# Editing an antibody Fv against the BAZ1A bromodomain

Target, the BAZ1A bromodomain: GGVHELSAFEQLVVELVRHDDSWPFLKLVSKIQVPDYYDIIKKPIALNIIREKVNKCEYKLASEFIDDIELMFSNCFEYNPRNTSEAKAGTRLQAFFHIQAQKL

Starting Fv, with heavy (HC) and light (LC) chains each numbered sequentially: VH: QVQLQESGPGLVKPSQTLSLTCTVSGGSISSGYSWHWIRQHPGKGLEWIGSIYYSGRTDYNPSLKSLVTISADTSKNQFSLKLSSVTAADTAVYYCARSIYKGRYYYFDYWGQGTTVTVSS VL: DIQMTQSPSSVSASVGDRVTITCKASQSISSWVAWYQQKPGKAPEPLIYAASSLQSGVPSRFSGSGSGTDFTLTISSLQPEDFATYYCQQANSFPLTFGQGTKLEIK

The two are predicted to dock like this:
Amino acid sequence: GGVHELSAFEQLVVELVRHDDSWPFLKLVSKIQVPDYYDIIKKPIALNIIREKVNKCEYKLASEFIDDIELMFSNCFEYNPRNTSEAKAGTRLQAFFHIQAQKL
Amino acid sequence: QVQLQESGPGLVKPSQTLSLTCTVSGGSISSGYSWHWIRQHPGKGLEWIGSIYYSGRTDYNPSLKSLVTISADTSKNQFSLKLSSVTAADTAVYYCARSIYKGRYYYFDYWGQGTTVTVSS
Amino acid sequence: DIQMTQSPSSVSASVGDRVTITCKASQSISSWVAWYQQKPGKAPEPLIYAASSLQSGVPSRFSGSGSGTDFTLTISSLQPEDFATYYCQQANSFPLTFGQGTKLEIK
């Protein structure tokens, strides 16, 4: 937890947002466009929410930050079949995240 | 770091229920991972038993269906295995493990140390 | 169920040798293969995921390749600490299944 850790979390979130495959994860899934999503996904989360939590210093441990990012990917894989554009993007972005997370 | 630790009896009699618990530290069982039981028979390879997801969903090896139950206790940060009607064939080292992916990969990045269970009369 | 068949069952090799272990799936599993190293008395440890991606902290002498049904794990220059049993695992579909293992013995 310190100022240096929070800066690292912010840097990693920025890199995820900039990645070409971030598009399914930028904001929470629209209930209007995907009516059954919240019936299936019990703990929704997205990059904008994670970034806000970083800005408010809500992560006390690196593991808490990593777990929210992994929850985001797990929700994608739970909701979306593996051959969908969303799941493919999730697979690529998660691989990128695993590389970047080694620096934490 | 996430750590997993198996606990439970090392000796179980035939026809009884094997009950094991995995305690997770350094991370939350309710985060977005899946949690698995895997066993290794003497002189043989590894066998996946089943999983429980952060959402509460379970998946079981069809070879053990009806006999296996995996459950979670989020207040204790634990997940558990119950295997009913055991025989000598259930003698194995039992591991708990974490997996990150659900839809494309299941690979086990953290494992417990393993606990030996012997089924003998 | 998808069967994973490893070969060889065991191999004896010298320090510095190149060692290749193969794993064949009973049906196509794309690149959804992981490899694990297990030393006596210890749990398996991850080496490779997605057929060719190296797990963090794993020495670069380990590499994986393949797609479809045929996969390989290669150790480019065998070290004494590489004595272990190696397992492949398919991650394509449930039930998740492992190869029978390859025991690597150092001469």

All structures and effects on binding described here are computational predictions, not measurements.

## HC Y105E

The edit HC Y105E leaves predicted affinity as poor as that of the starting design, which remains the baseline. Whether this CDR-H3 position carries an aromatic ring or a carboxylate, the Fv cannot be placed reliably on the target.

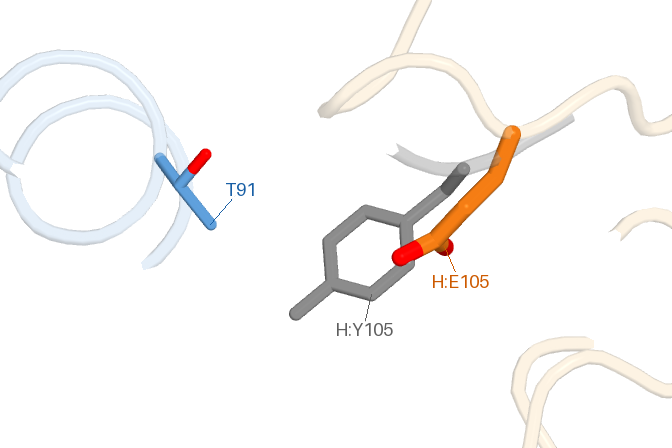
HC Y105E near target T91, with the old side chain in gray, the new one in orange and the target in blue. These views use one predicted model apiece and draw its polar contacts as dashes; a bond that most other predictions lack is treated as absent in the text.

## HC S31Y

HC S31Y is computed to be neutral. Replacing a small CDR-H1 serine with tyrosine offers more surface for packing, but the binding mode stays uncertain, and the edit is dropped.

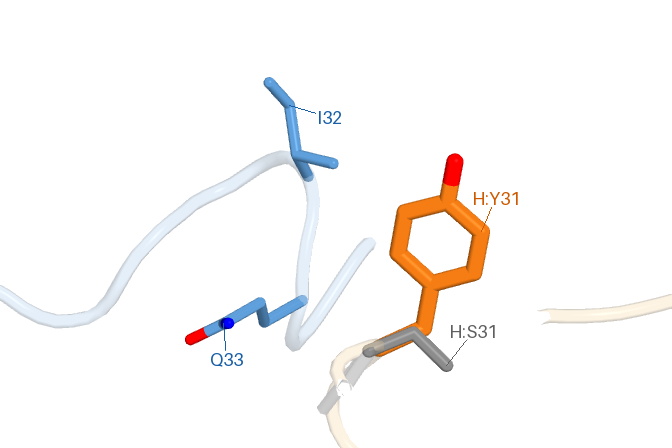
HC S31Y near target I32 and Q33, with the old binder superimposed on the new pose.

## HC R104T/Y105R and LC N92D

With HC R104T/Y105R and LC N92D, predicted affinity stays equally poor. The mutant shifts a positive charge along CDR-H3 and adds an acid to CDR-L3 without settling into a credible orientation. The baseline is unchanged.

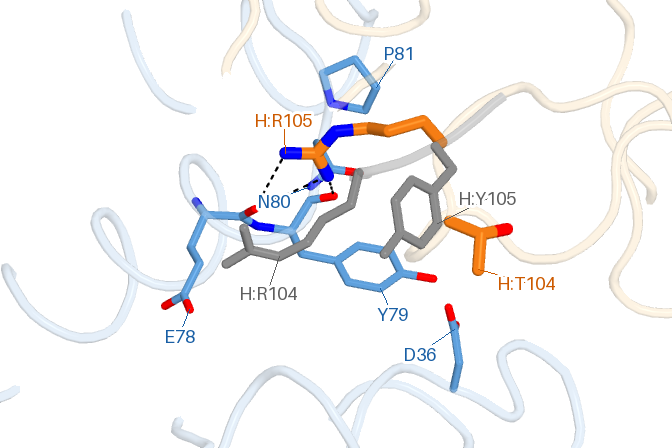
HC R104T/Y105R near target D36, E78, Y79, N80 and P81, with the old binder superimposed on the new pose.

## HC K102T/R104D

Predicted affinity rises sharply with HC K102T/R104D. The previously ill-defined complex now has a clear arrangement, in which HC T102 rests against target Q94 and HC D104 against target T91.

Two long cationic side chains give way to shorter ones, one neutral and one acidic. This plausibly suits a patch bordered by target R82 and K88, although the share of each edit is unknown. The mutant becomes the baseline.

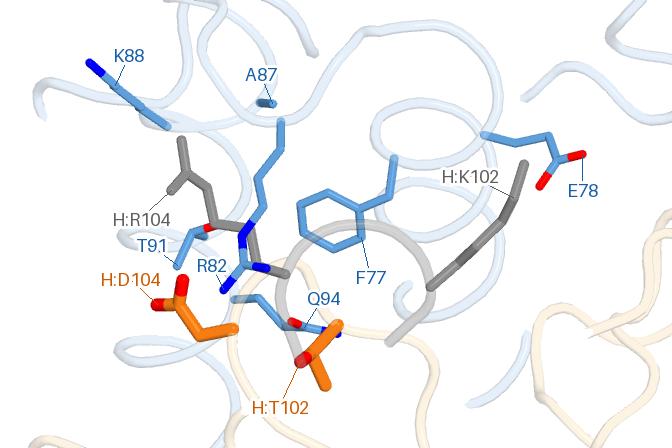
HC K102T/R104D among target F77, E78, R82, K88, T91 and Q94.

## HC S30D/S31Y/I100P

HC S30D/S31Y/I100P is computed to be favorable. The old serines only graze the target, whereas HC D30 forms a salt bridge and a backbone hydrogen bond with target K43. HC Y31 lies against target D67, D68 and L71 and hydrogen-bonds to that D68. HC P100 keeps the isoleucine's contact with target H98, and HC Y54 gains packing against target E78.

Charge pairing and broader packing may both contribute. Since HC S31Y does nothing for the starting design, any benefit from it probably depends on other edits. All three are carried forward.

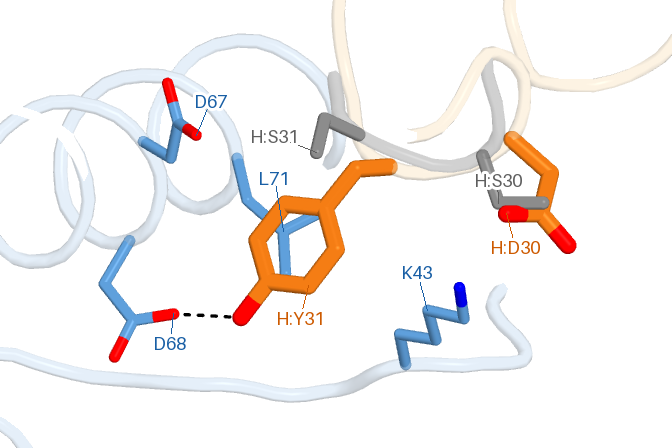
HC S30D/S31Y beside target K43, D67, D68 and L71.

## HC G103S and LC W32Y

Combining HC G103S with LC W32Y makes predicted affinity fall steeply. HC S103 trades glycine's backbone hydrogen bond to target R82 for packing against target F77 and a hydrogen bond to target T91. Neither aromatic residue at LC 32 makes a persistent contact.

Farther away, HC Y31 loses its packing with target D68 and L71, and HC Y54 with target E78, while a few new contacts appear. The interface may have shifted, but neither edit can be blamed individually. Both are discarded.

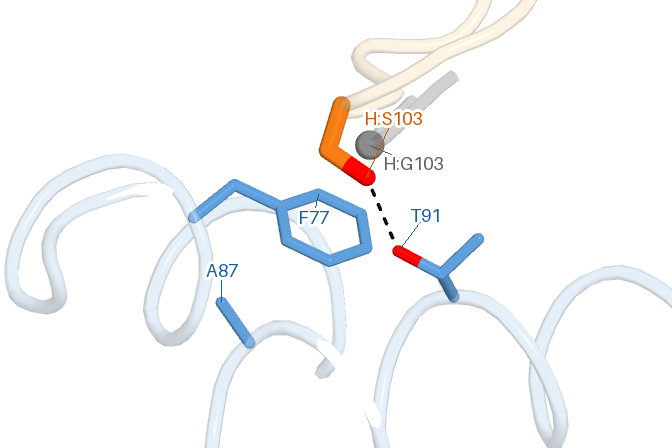
HC G103S beside target F77, A87 and T91.

## HC D59E

HC D59E has little effect on predicted affinity. The CDR-H2 acid grows by one methylene group, and neither version engages the target consistently. HC Y31 picks up packing against target K43, but the baseline stands.

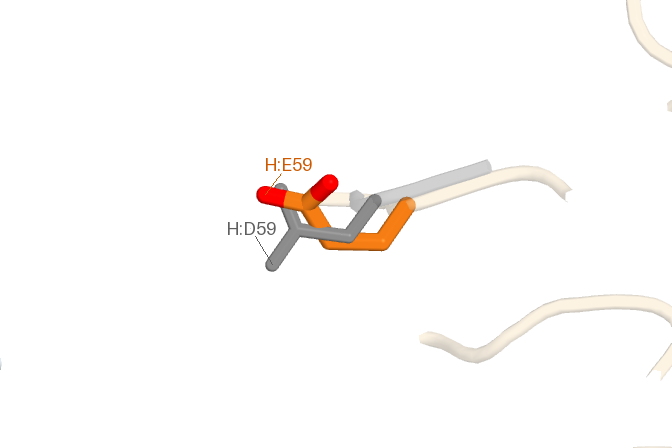
HC D59E, with no target residue near enough to show.

## HC Y105H

The computed effect of HC Y105H is roughly neutral. Tyrosine packs against and hydrogen-bonds to target H98, while the smaller histidine only brushes target R82 and T91. HC Y107 gains a hydrogen bond to target H98, HC D104 moves its packing from target T91 to R82, and HC G103 loses its bond to that arginine. These exchanges may offset one another. The edit is not kept.

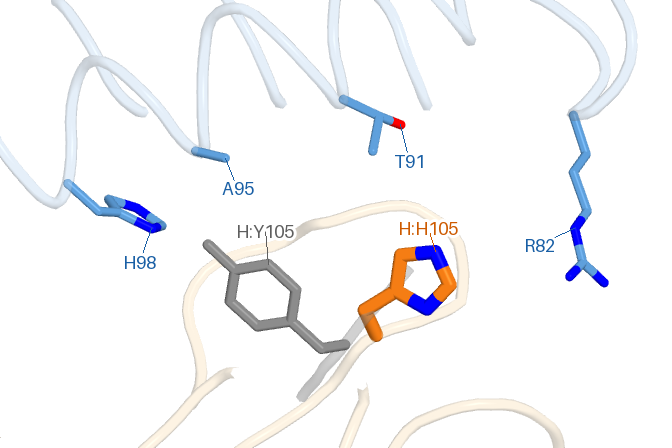
HC Y105H among target R82, T91, A95 and H98.

## HC G27H/Y110V and LC Q55Y

For HC G27H/Y110V with LC Q55Y, predicted affinity rises. Where glycine makes no lasting contact, HC H27 packs against target D67 and hydrogen-bonds to it, a natural pairing of imidazole and carboxylate. HC Y31 also gains contact with target K43.

HC 110 and LC 55 have no stable target partner before or after. The histidine is thus the most visible explanation, though indirect effects of the other edits cannot be excluded. This mutant is the new baseline.

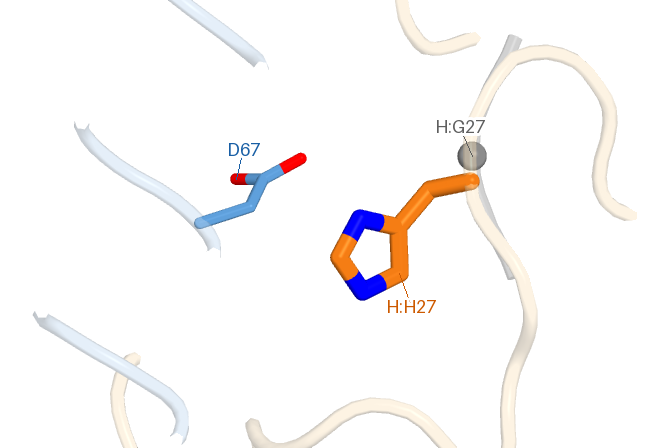
HC G27H beside target D67.

## HC G103T/Y105N and LC S53Y

HC G103T/Y105N with LC S53Y leaves predicted affinity about level. HC T103 keeps the backbone bond to target R82 and adds packing with target F77 and a hydrogen bond to target T91. LC Y53 reaches target I99, where serine only skims target Q102. HC N105 gives up the tyrosine's glancing contacts.

Meanwhile, HC D104 loses a salt bridge to target R82, and HC Y31 its packing with target D68. Gains and losses appear to cancel, and the baseline is retained.

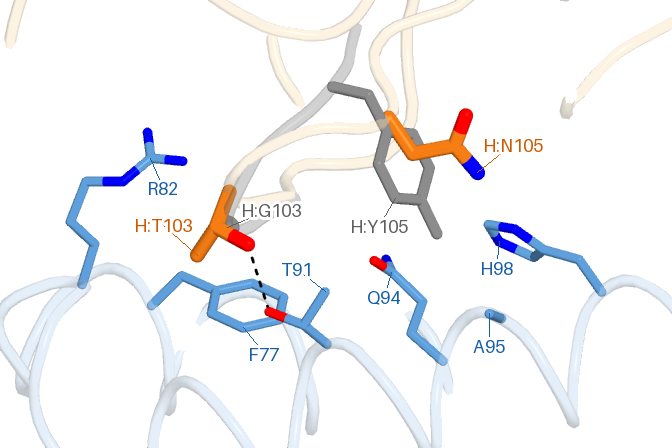
HC G103T/Y105N among target F77, R82, T91, Q94, A95 and H98.

## HC S55K and LC L54H

HC S55K with LC L54H is computed to be strongly unfavorable. In the baseline, HC S55 packs against and hydrogen-bonds to target E78, and the LC L54 backbone bonds to target Q102. The mutant has no dependable binding mode at all.

Lysine might seem a good partner for glutamate, but it may be too long for a site that serine fits. Alternatively, histidine may disturb CDR-L2. The causes cannot be separated, and neither edit is kept.

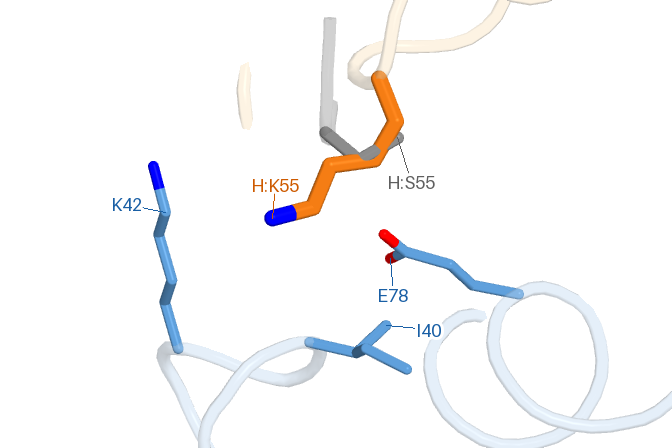
HC S55K with target I40, K42 and E78.

## HC D59E/G103T and LC S53Y

Predicted affinity hardly moves with HC D59E/G103T and LC S53Y. HC T103 again meets target F77 and T91, LC Y53 meets target I99, and HC E59 stays unengaged. However, target R82 loses its bonds to HC 103 and HC D104, and now lies near the like charge of HC R57. These costs may balance the added packing, so the baseline stays.

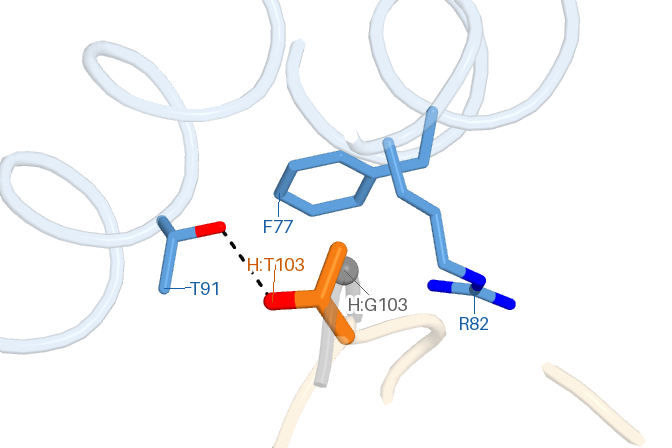
HC G103T beside target F77, R82 and T91.

## HC D59E in the HC H27 background

HC D59E alone is computed to be neutral on this baseline too. Neither acid holds a target contact. HC Y105 gains a hydrogen bond to target T91, while HC T102 loses packing with target Q94 and LC Y49 lets go of target H98. No direct contact explains these shifts, and aspartate is retained.

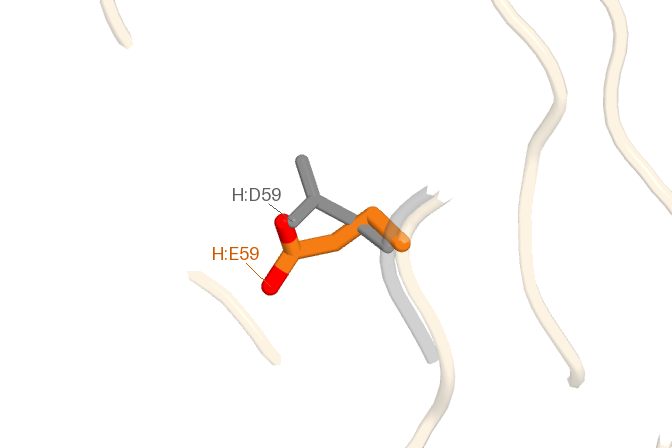
HC D59E, with no target residue within drawing range.

## HC G103T and LC A50Y/S53Y

With HC G103T and LC A50Y/S53Y, predicted affinity rises slightly. Unlike the alanine, LC Y50 reaches the target, covering its A95, H98 and I99 and hydrogen-bonding to the histidine. LC Y53 lies against target I99 and Q102. HC T103 adds contacts with target F77 and T91 while preserving the backbone bond to target R82, and HC T102 switches from packing to hydrogen bonding with target Q94.

The other mutants containing HC G103T and LC S53Y are neutral, which suggests that the ring of LC Y50 tips the balance, although it is never tested alone. All three edits enter the baseline.

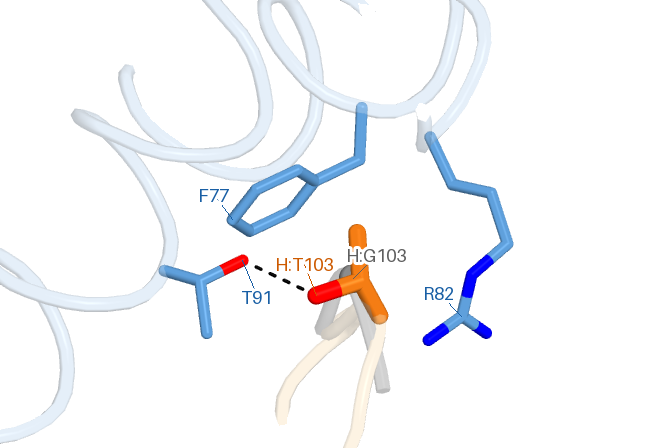
HC G103T with target F77, R82 and T91.

## HC D59E/F108M

HC D59E/F108M produces no appreciable change in predicted affinity. Neither position contacts the target steadily in either form, and new packing between HC Y105 and target A95 brings no evident benefit. The edits are set aside.

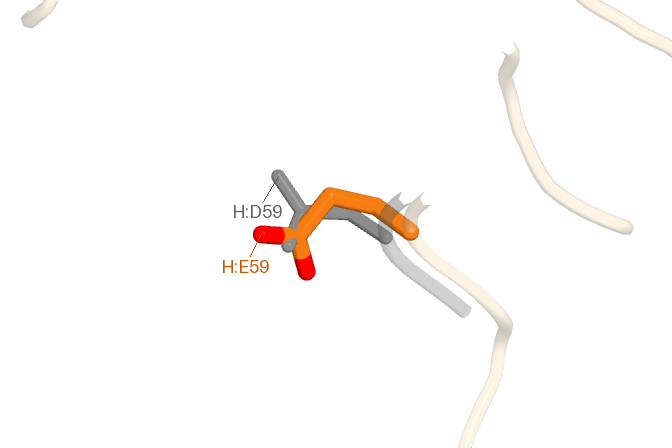
HC D59E, with no target residue close enough to appear.

## What the target wants from a binder

The best design carries HC G27H/S30D/S31Y/I100P/K102T/G103T/R104D and LC A50Y/S53Y. Its interface is modelled with confidence, and its predicted affinity is far above that of the start.

Its sequence: VH: QVQLQESGPGLVKPSQTLSLTCTVSGHSIDYGYSWHWIRQHPGKGLEWIGSIYYSGRTDYNPSLKSLVTISADTSKNQFSLKLSSVTAADTAVYYCARSPYTTDYYYFDVWGQGTTVTVSS VL: DIQMTQSPSSVSASVGDRVTITCKASQSISSWVAWYQQKPGKAPEPLIYYASYLYSGVPSRFSGSGSGTDFTLTISSLQPEDFATYYCQQANSFPLTFGQGTKLEIK

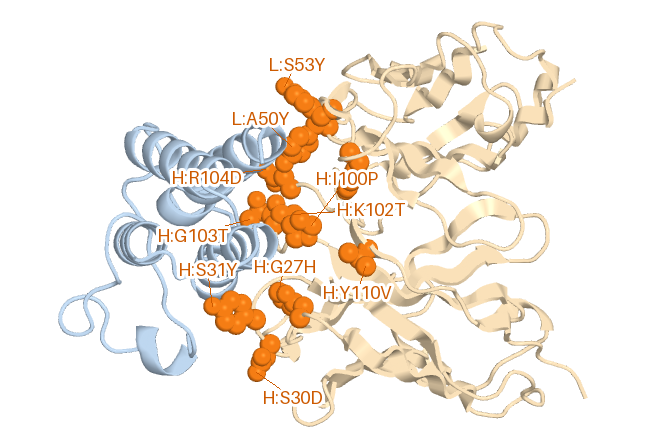
The whole complex, with the target in pale blue, the binder in pale orange and side chains that differ from the start as orange spheres.

The predictions favor compact, neutral or acidic residues at HC 102–104: threonines that hydrogen-bond to target Q94 and T91, and an aspartate paired with target R82. In CDR-H1, they favor an acid at HC 30 facing target K43, and hydrogen-bonding rings at HC 27, 31 and 33 facing target D67 and D68.

Unedited residues hold the middle of the modelled site. HC Y54 and Y101 pack around target S74 and E78, while the small hydroxyl side chain of HC S55 and the cation of HC R57 also engage that glutamate. Tyrosines at LC 49, 50 and 53 and HC 107 cover the target helix from A95 to Q102. HC 105 is more tolerant, and the conservative edits at HC 59 and 108 offer no computed gain.

The predictions argue against keeping the basic pair HC K102 and R104, and against combining HC G103S with LC W32Y or HC S55K with LC L54H. Because these edits are made in groups, the evidence supports the combinations more firmly than any single residue.